# Binder Changes Against a BrnT Family Toxin, Worked One Candidate at a Time

The target is a BrnT family toxin from Burkholderiales, and the binder is a nanobody, a single-domain antibody fragment.

Target sequence: MPIWDEPKRRENIRKHGYDFPGCERIFDGPVWVYEDKRVAYGELRLCAVGWFQGQVMHMTYTEREDDFQVISLREAEKYEVSKFFQEVPY

Starting binder, the first parent: QVQLVESGGGLVQAGGSLRLSCAASGSIDSILFMGWYRQAPGKERELVAAIMIRDGDAYYADSVKGRFTISRDNAKNTVYLQMNSLKPEDTAVYYCAAFAEGSDGFYWGQGTQVTVSS

Structure prediction before any mutation:
Amino acid sequence: MPIWDEPKRRENIRKHGYDFPGCERIFDGPVWVYEDKRVAYGELRLCAVGWFQGQVMHMTYTEREDDFQVISLREAEKYEVSKFFQEVPY
Amino acid sequence: QVQLVESGGGLVQAGGSLRLSCAASGSIDSILFMGWYRQAPGKERELVAAIMIRDGDAYYADSVKGRFTISRDNAKNTVYLQMNSLKPEDTAVYYCAAFAEGSDGFYWGQGTQVTVSS
């Protein structure tokens, strides 16, 4: 199940226009997941590019035991959509 | 259920052109994208082009940019792939793909062979 920091949730709504509840549905369909190498130290951060609310979305998150922590959720940029189409199997 | 039917493949000389068509039928109202993938012998299936149904944005593999054009008939659930300046390395089976909201994977056509001779 997704968990989040409330200030991050409010910032994401203000900055990107998307709320975090329901974000786990990005994993219900075709998704491209990769490691965010820009974060050199600390916890492993992952990015998921997949379908959410009828659009190709980009979610940054980190895995927790039985949960994951959502850091950001936004529409994917054009190059990310292009990689999604290239990387999704089949 | 979505069904996809491709047509337009064949044999063509290098430098030539082909136009592929893919018609979608069935539960088409929830289709979010349609597109083309190809698979050459011994290689993995790779993106050729995709088009987003809502806004018409198109995405292309680098290897086909400037040579191939994906388009959609606004009145039909049909997409086209215009393939110009064909090269022998374009030889592959071309598959139509679609994704419908709520599905867990892509729908695929049966494939159409494109062979480009030198």

The structures here, and every gain or loss in binding, are a computational model's predictions; none of them has been observed in an experiment.

## 1. L32Y, F33N and S103V

Problem: Numbers count straight along each chain as shown. In the binder's first variable loop, CDR1, Leu32 rests against the target's Trp51 and Gly54, and Phe33 against the target's Trp51 and Phe85. In the third loop, CDR3, Ser103 only grazes the target's Asp28, Gly29 and Pro30. The candidate makes all three residues different at once: L32Y, F33N and S103V. How does it compare with the parent?

Solution: The candidate is predicted to be strongly damaging, so the parent stays as it is. The model finds no placement it trusts, which leaves no new contacts to read. One plausible contributor is Asn33, a polar side chain where Phe33 met two aromatic residues, but the three changes cannot be separated.

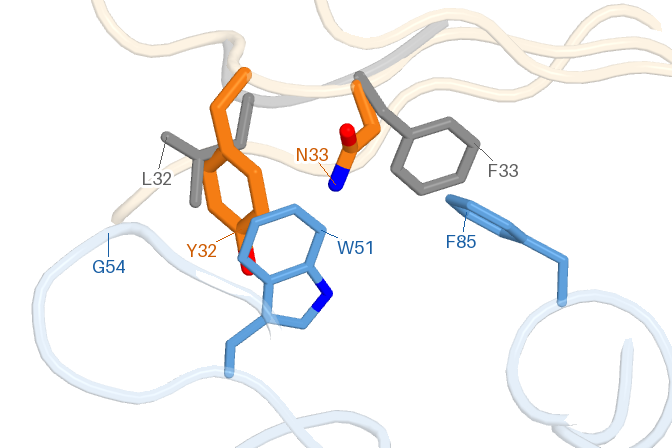
Close-up of L32Y and F33N laid onto the earlier design's pose, with the old side chains gray, the new ones orange and the target's Trp51, Gly54 and Phe85 blue. Each close-up shows one of several predicted models, with close polar atoms joined by dashes; the text goes by what most predictions agree on, which may be fewer bonds.

## 2. A58E

Problem: Ala58 sits in the binder's second loop, CDR2, and makes only slight contact with the target's Lys78. The change A58E puts a longer, negatively charged side chain there, near a positively charged lysine. Does the opposite charge matter?

Solution: The change is predicted to be tolerated, with binding about level with the parent's, and it is not carried forward. Glu58 still makes no more than slight contact with Lys78. The likely reason is that the new charge does not engage the lysine closely enough to count.

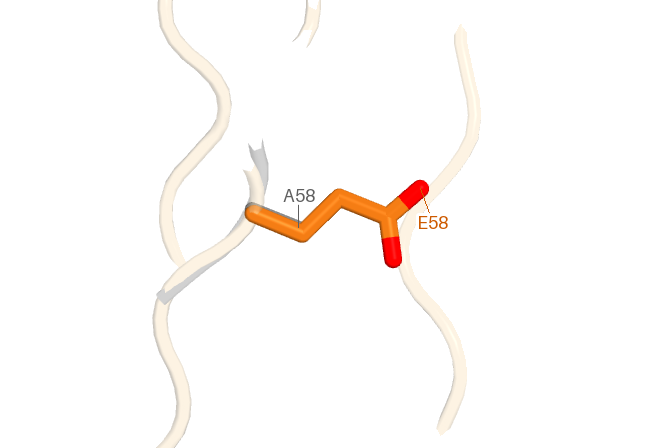
Close-up of A58E on the binder, where no target residue is close enough to be drawn.

## 3. Y59W

Problem: Next to position 58, the binder's Tyr59 lies against four target residues: Lys78, Val81, Ser82 and Phe85. The change Y59W keeps an aromatic side chain but makes it larger and removes the tyrosine hydroxyl. Can tryptophan take over?

Solution: Y59W underperforms the parent in silico by a wide margin, and the parent keeps Tyr59. The model offers no reliable pose, so any contacts of Trp59 are unknown. As this is a single change, the loss belongs to it. The extra bulk may not fit the space that tyrosine fills.

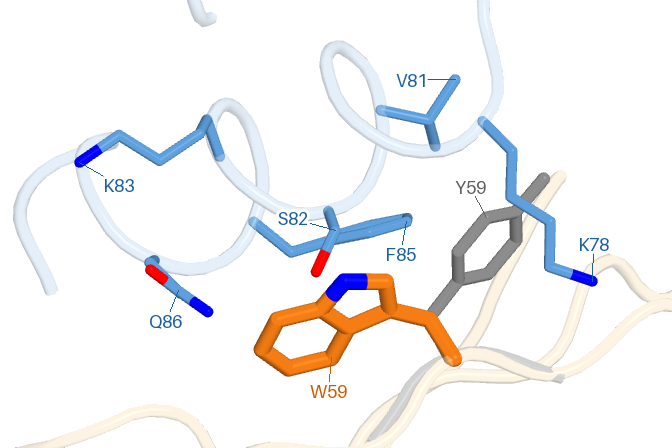
Close-up of Y59W laid onto the earlier design's pose, with the target's Lys78, Val81, Ser82, Lys83, Phe85 and Gln86.

## 4. F33L and A58P

Problem: The candidate combines F33L in CDR1 with A58P in CDR2. In the parent, Phe33 touches the target's Trp51 and Phe85, while Ala58 grazes Lys78. Leucine stays nonpolar but loses the ring; proline stiffens the chain. What does the pair do?

Solution: The pair is predicted to impair binding, and neither change is kept. Leu33 still meets the target's Phe85 but no longer Trp51. Pro58 gains a hydrogen bond from its backbone to Lys78, yet the neighboring Tyr59 loses its contact with Ser82. The lost contacts may outweigh the new bond, though the blame cannot be divided between the two changes.

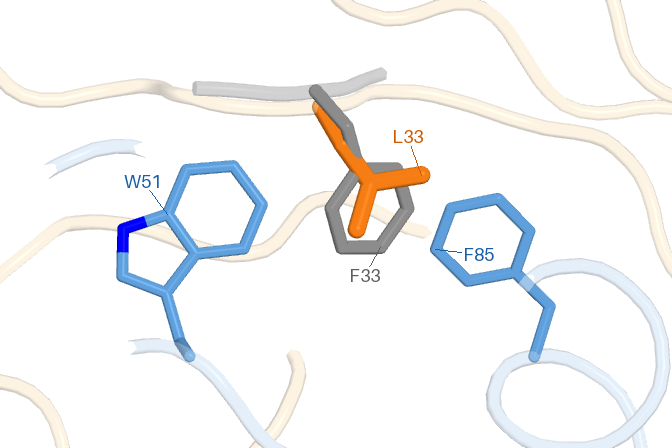
Close-up of F33L with the target's Trp51 and Phe85.

## 5. F106L

Problem: Phe106, in the binder's CDR3, rests on the target's Pro30 and Val88. The change F106L swaps the aromatic ring for a smaller, still greasy side chain. Is the ring needed?

Solution: The predicted effect is close to neutral, and the parent retains Phe106. Leu106 makes lighter contact, grazing the target's Pro30 and Pro89. Since both side chains are hydrophobic, leucine may preserve enough of the original character for this spot.

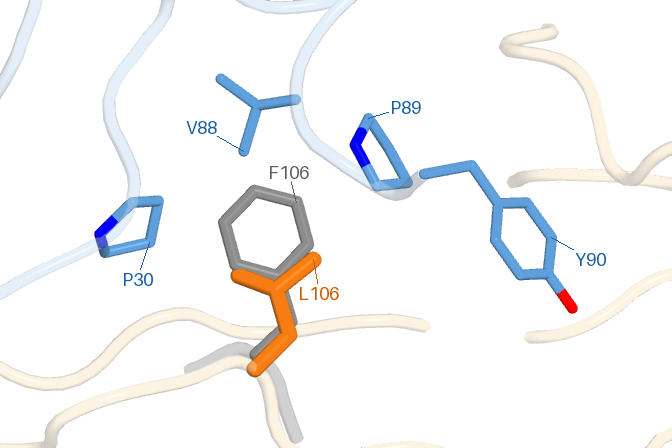
Close-up of F106L with the target's Pro30, Val88, Pro89 and Tyr90.

## 6. F99R

Problem: Also in CDR3, the binder's Phe99 lies against the target's Pro30 and Trp51. F99R replaces its ring with a long, positively charged chain. How does the candidate fare?

Solution: The predicted effect is negative, and the parent is unchanged. No dependable pose emerges, so the contacts of Arg99 cannot be described. A likely reason is that a charged side chain is a poor substitute for an aromatic one beside proline and tryptophan.

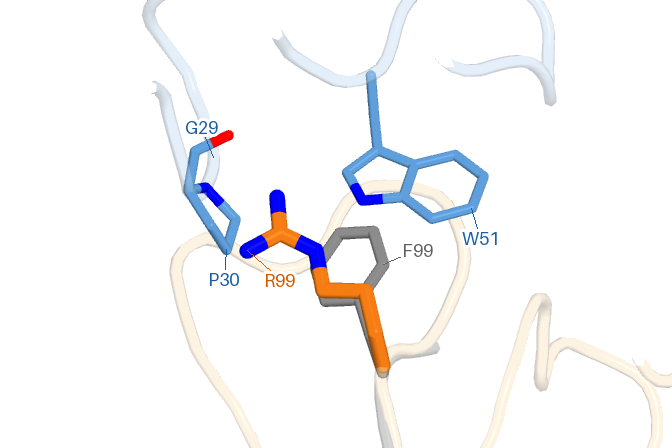
Close-up of F99R laid onto the earlier design's pose, with the target's Gly29, Pro30 and Trp51.

## 7. F33L, S103K and D104P

Problem: F33L appears again, now with S103K and D104P in CDR3. Phe33 contacts the target's Trp51 and Phe85; Ser103 and Asp104 each brush Asp28, Gly29 and Pro30. Does this combination help or hurt?

Solution: It is predicted to weaken binding severely, and all three changes are dropped. The model cannot place the candidate with confidence, so the contacts do not explain the result. Proline's rigidity may disturb the shape of CDR3, but nothing here isolates that from the other two changes.

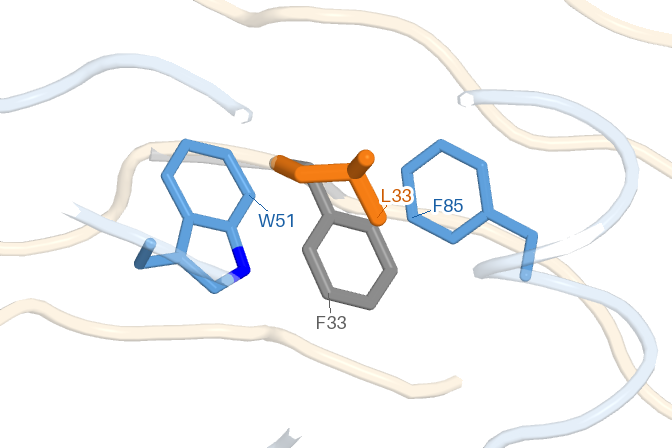
Close-up of F33L laid onto the earlier design's pose, with the target's Trp51 and Phe85.

## 8. A58S, F99D and S103F

Problem: The candidate carries A58S in CDR2 with F99D and S103F in CDR3. Ala58 grazes the target's Lys78, Phe99 rests on Pro30 and Trp51, and Ser103 lightly touches Asp28, Gly29 and Pro30. The set removes one phenylalanine and adds another four positions along. Is that an even trade?

Solution: In silico the candidate underperforms by a large margin, and the parent stands. Again there is no pose firm enough to yield contacts. Placing a negative charge at position 99, in exchange for a ring facing Pro30 and Trp51, is a plausible cause, but the three changes arrive together.

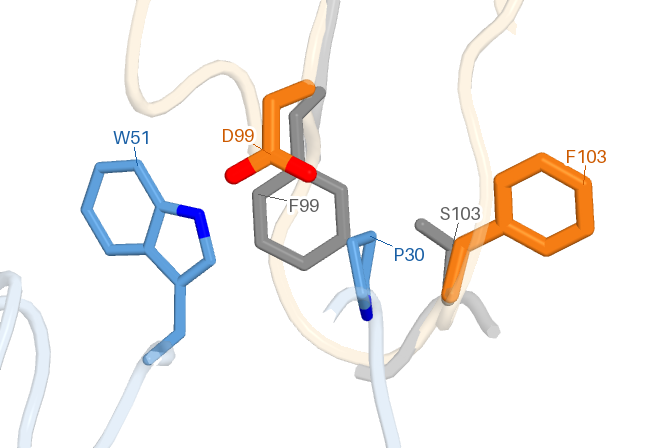
Close-up of F99D and S103F laid onto the earlier design's pose, with the target's Pro30 and Trp51.

## 9. D104S and G105D

Problem: Two neighbors in CDR3 change: D104S and G105D. Asp104 makes light contact with the target's Asp28, Gly29 and Pro30, and Gly105 with Pro30 alone. Together they shift a negative charge one position along the loop. Does its place matter?

Solution: The candidate outperforms the parent in silico and becomes the new parent, carrying Ser104 and Asp105. The listed contacts are the same as before, and still light. Moving the negative charge off position 104 may ease repulsion with the target's Asp28, though the pair does not show which change matters.

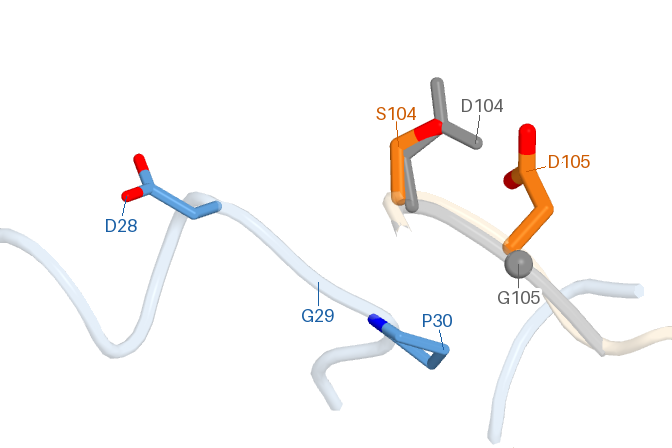
Close-up of D104S and G105D with the target's Asp28, Gly29 and Pro30.

## 10. Y59Q and S103L

Problem: Working from the new parent, the candidate makes Y59Q in CDR2 and S103L in CDR3. Tyr59 touches the target's Lys78, Val81, Ser82 and Phe85; Ser103 only skims Asp28, Gly29 and Pro30. What follows from losing the ring at 59 and adding a greasy side chain at 103?

Solution: The predicted effect is strongly negative, and the parent does not change. Without a trustworthy pose, no new contacts can be given. Glutamine lacks the aromatic ring of Tyr59, which may be part of the cause, but S103L could contribute too.

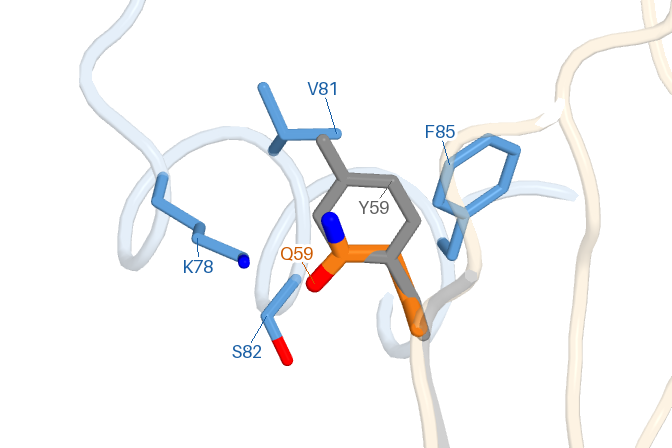
Close-up of Y59Q with the target's Lys78, Val81, Ser82 and Phe85.

## 11. F99Y

Problem: Phe99 still rests on the target's Pro30 and Trp51. F99Y keeps the ring and adds a hydroxyl group. Is this small addition felt?

Solution: F99Y is predicted to improve binding, and the parent now carries Tyr99 alongside Ser104 and Asp105. Tyr99 keeps both contacts, with Pro30 and Trp51. Elsewhere in CDR3, the side chain of the binder's Glu101 gains a hydrogen bond to the backbone of the target's Gly54. That bond may account for some of the gain, while the retained ring preserves the original contacts.

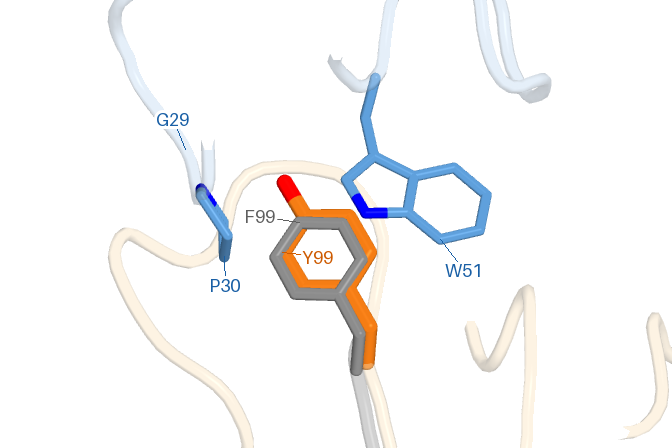
Close-up of F99Y with the target's Gly29, Pro30 and Trp51.

## 12. S104D

Problem: The change S104D returns aspartate to position 104, this time with Asp105 and Tyr99 in place. The parent's Ser104 lightly touches the target's Asp28, Gly29 and Pro30. Does the residue at 104 matter by itself?

Solution: S104D is predicted to be damaging, so Ser104 stays. Asp104 touches the same three target residues just as lightly, so the contacts alone do not explain the loss. Charge might: the new aspartate sits near the target's Asp28, and like charges repel.

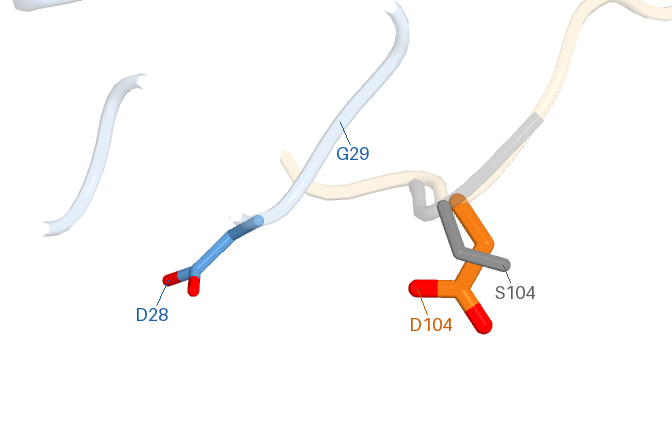
Close-up of S104D with the target's Asp28 and Gly29.

## 13. Y59Q

Problem: Y59Q now stands alone, with nothing else altered. Tyr59 contacts the target's Lys78, Val81, Ser82 and Phe85. How much rides on this one side chain?

Solution: A great deal, by the model's account: the change is predicted to weaken binding greatly, and Tyr59 remains in the parent. Gln59 still reaches Lys78, Val81 and Ser82 but loses Phe85. The missing aromatic ring is the likely reason, as glutamine is polar and offers no ring to the target's phenylalanine.

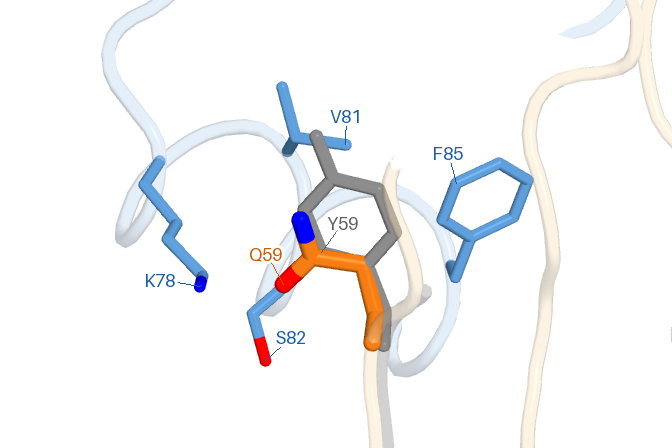
Close-up of Y59Q with the target's Lys78, Val81, Ser82 and Phe85.

## 14. A50K and Y99S

Problem: The candidate pairs A50K in CDR2 with Y99S in CDR3. The small Ala50 touches the target's Phe85, and Tyr99 rests on Pro30 and Trp51. One change adds length and positive charge; the other removes a ring. What is the combined effect?

Solution: The combination is predicted to impair binding heavily, leaving the parent intact. The model gives no pose worth reading for contacts. Serine is too small to replace tyrosine's ring against Pro30 and Trp51, which may explain part of the loss; the share due to Lys50 is unknown.

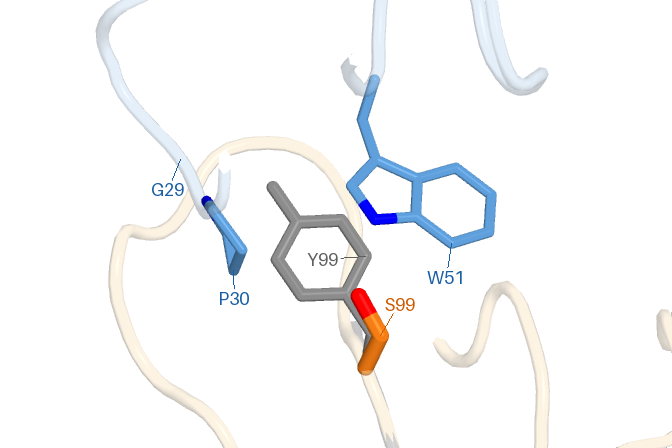
Close-up of Y99S laid onto the earlier design's pose, with the target's Gly29, Pro30 and Trp51.

## 15. Y59E, E101Q and S104T

Problem: Here Y59E joins E101Q and S104T. Tyr59 touches the target's Lys78, Val81, Ser82 and Phe85; the Glu101 side chain hydrogen-bonds to the backbone of Gly54; Ser104 grazes Asp28, Gly29 and Pro30. Could a glutamate at 59 profit from the nearby lysine?

Solution: The candidate falls far below the parent in silico, and none of its changes is adopted. Glu59 does form a salt bridge with the target's Lys78 and a hydrogen bond with Ser82, while still touching Val81 and Phe85. Gln101 merely grazes Gly54, and Thr104 keeps the light contacts of Ser104. The new polar links may not repay the loss of tyrosine's ring, although the other two changes blur the picture.

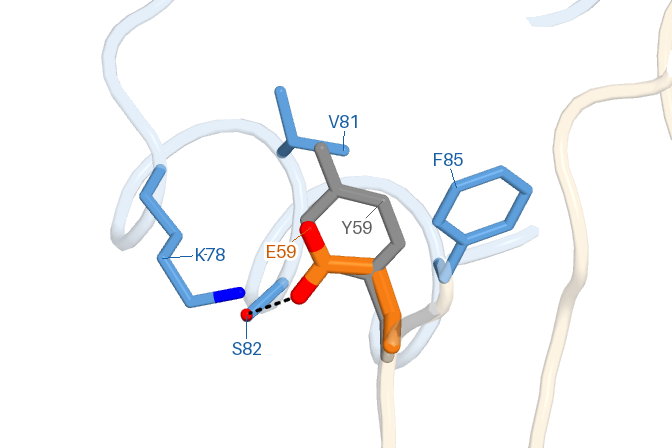
Close-up of Y59E with the target's Lys78, Val81, Ser82 and Phe85.

## 16. F33A, M52I and S103A

Problem: The candidate combines F33A in CDR1, M52I in CDR2 and S103A in CDR3. Phe33 and Met52 both touch the target's Trp51 and Phe85, and Ser103 brushes Asp28, Gly29 and Pro30. All three replacements are nonpolar, and Ala33 is much smaller than Phe33. Does the interface suffer or settle?

Solution: The set is predicted to be advantageous, and all three changes enter the parent. Ala33 still meets Trp51 and Phe85, Ile52 keeps only Phe85, and Ala103 touches what Ser103 did. Elsewhere, the binder's Phe106 gains the target's Pro89, while Glu101 loses its hydrogen bond to Gly54 and Trp108 its contact with Tyr90. With contacts both won and lost, the gain is not clearly explained; smaller side chains may let the surfaces fit better.

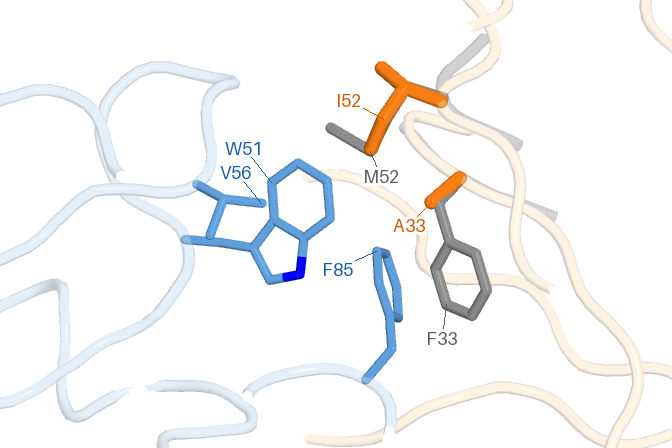
Close-up of M52I and F33A with the target's Trp51, Val56 and Phe85.

## The final design

The last parent is the best design overall. It carries F33A, M52I, F99Y, S103A, D104S and G105D, and is predicted to bind far more strongly than the starting binder.

Final binder: QVQLVESGGGLVQAGGSLRLSCAASGSIDSILAMGWYRQAPGKERELVAAIIIRDGDAYYADSVKGRFTISRDNAKNTVYLQMNSLKPEDTAVYYCAAYAEGASDFYWGQGTQVTVSS

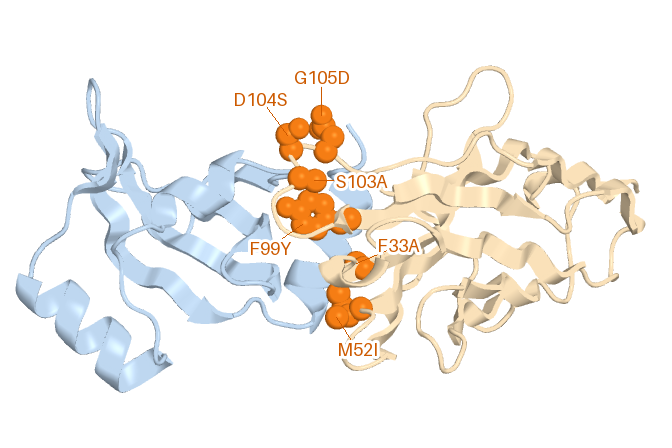
The whole final complex, with the target pale blue, the binder pale orange and the side chains that differ from the start shown as orange spheres.

## What this target wants from a binder

The predictions favor a largely nonpolar, partly aromatic binder surface against the target's Trp51, Phe85 and Pro30.

Position 59 is the clearest anchor. They favor keeping tyrosine there: tryptophan and glutamine each bring a large predicted loss on their own, and glutamate does no better in company, even with a salt bridge to Lys78. Position 99 calls for an aromatic ring, with tyrosine preferred to phenylalanine. Arginine alone is predicted to hurt, and aspartate and serine appear only in combinations that fail badly.

At position 104, serine is favored over aspartate when Asp105 is present, which suggests avoiding negative charge near the target's Asp28. Position 106 accepts phenylalanine or leucine, and position 58 tolerates glutamate without benefiting from it.

Other lessons are less certain. Alanine at 33 and isoleucine at 52 belong to a favorable set, but neither has been tested alone; asparagine and leucine at 33 occur only in unfavorable sets. Position 103 is likewise unresolved, with alanine in the favorable set and valine, lysine, phenylalanine and leucine in poor ones. Small Ala50 seems worth keeping beside Phe85, though lysine there was tried only together with the loss of Tyr99. Leu47, which touches Phe85 and Gln86, and Trp108, which touches Pro89, also line the final interface, but no change tests them.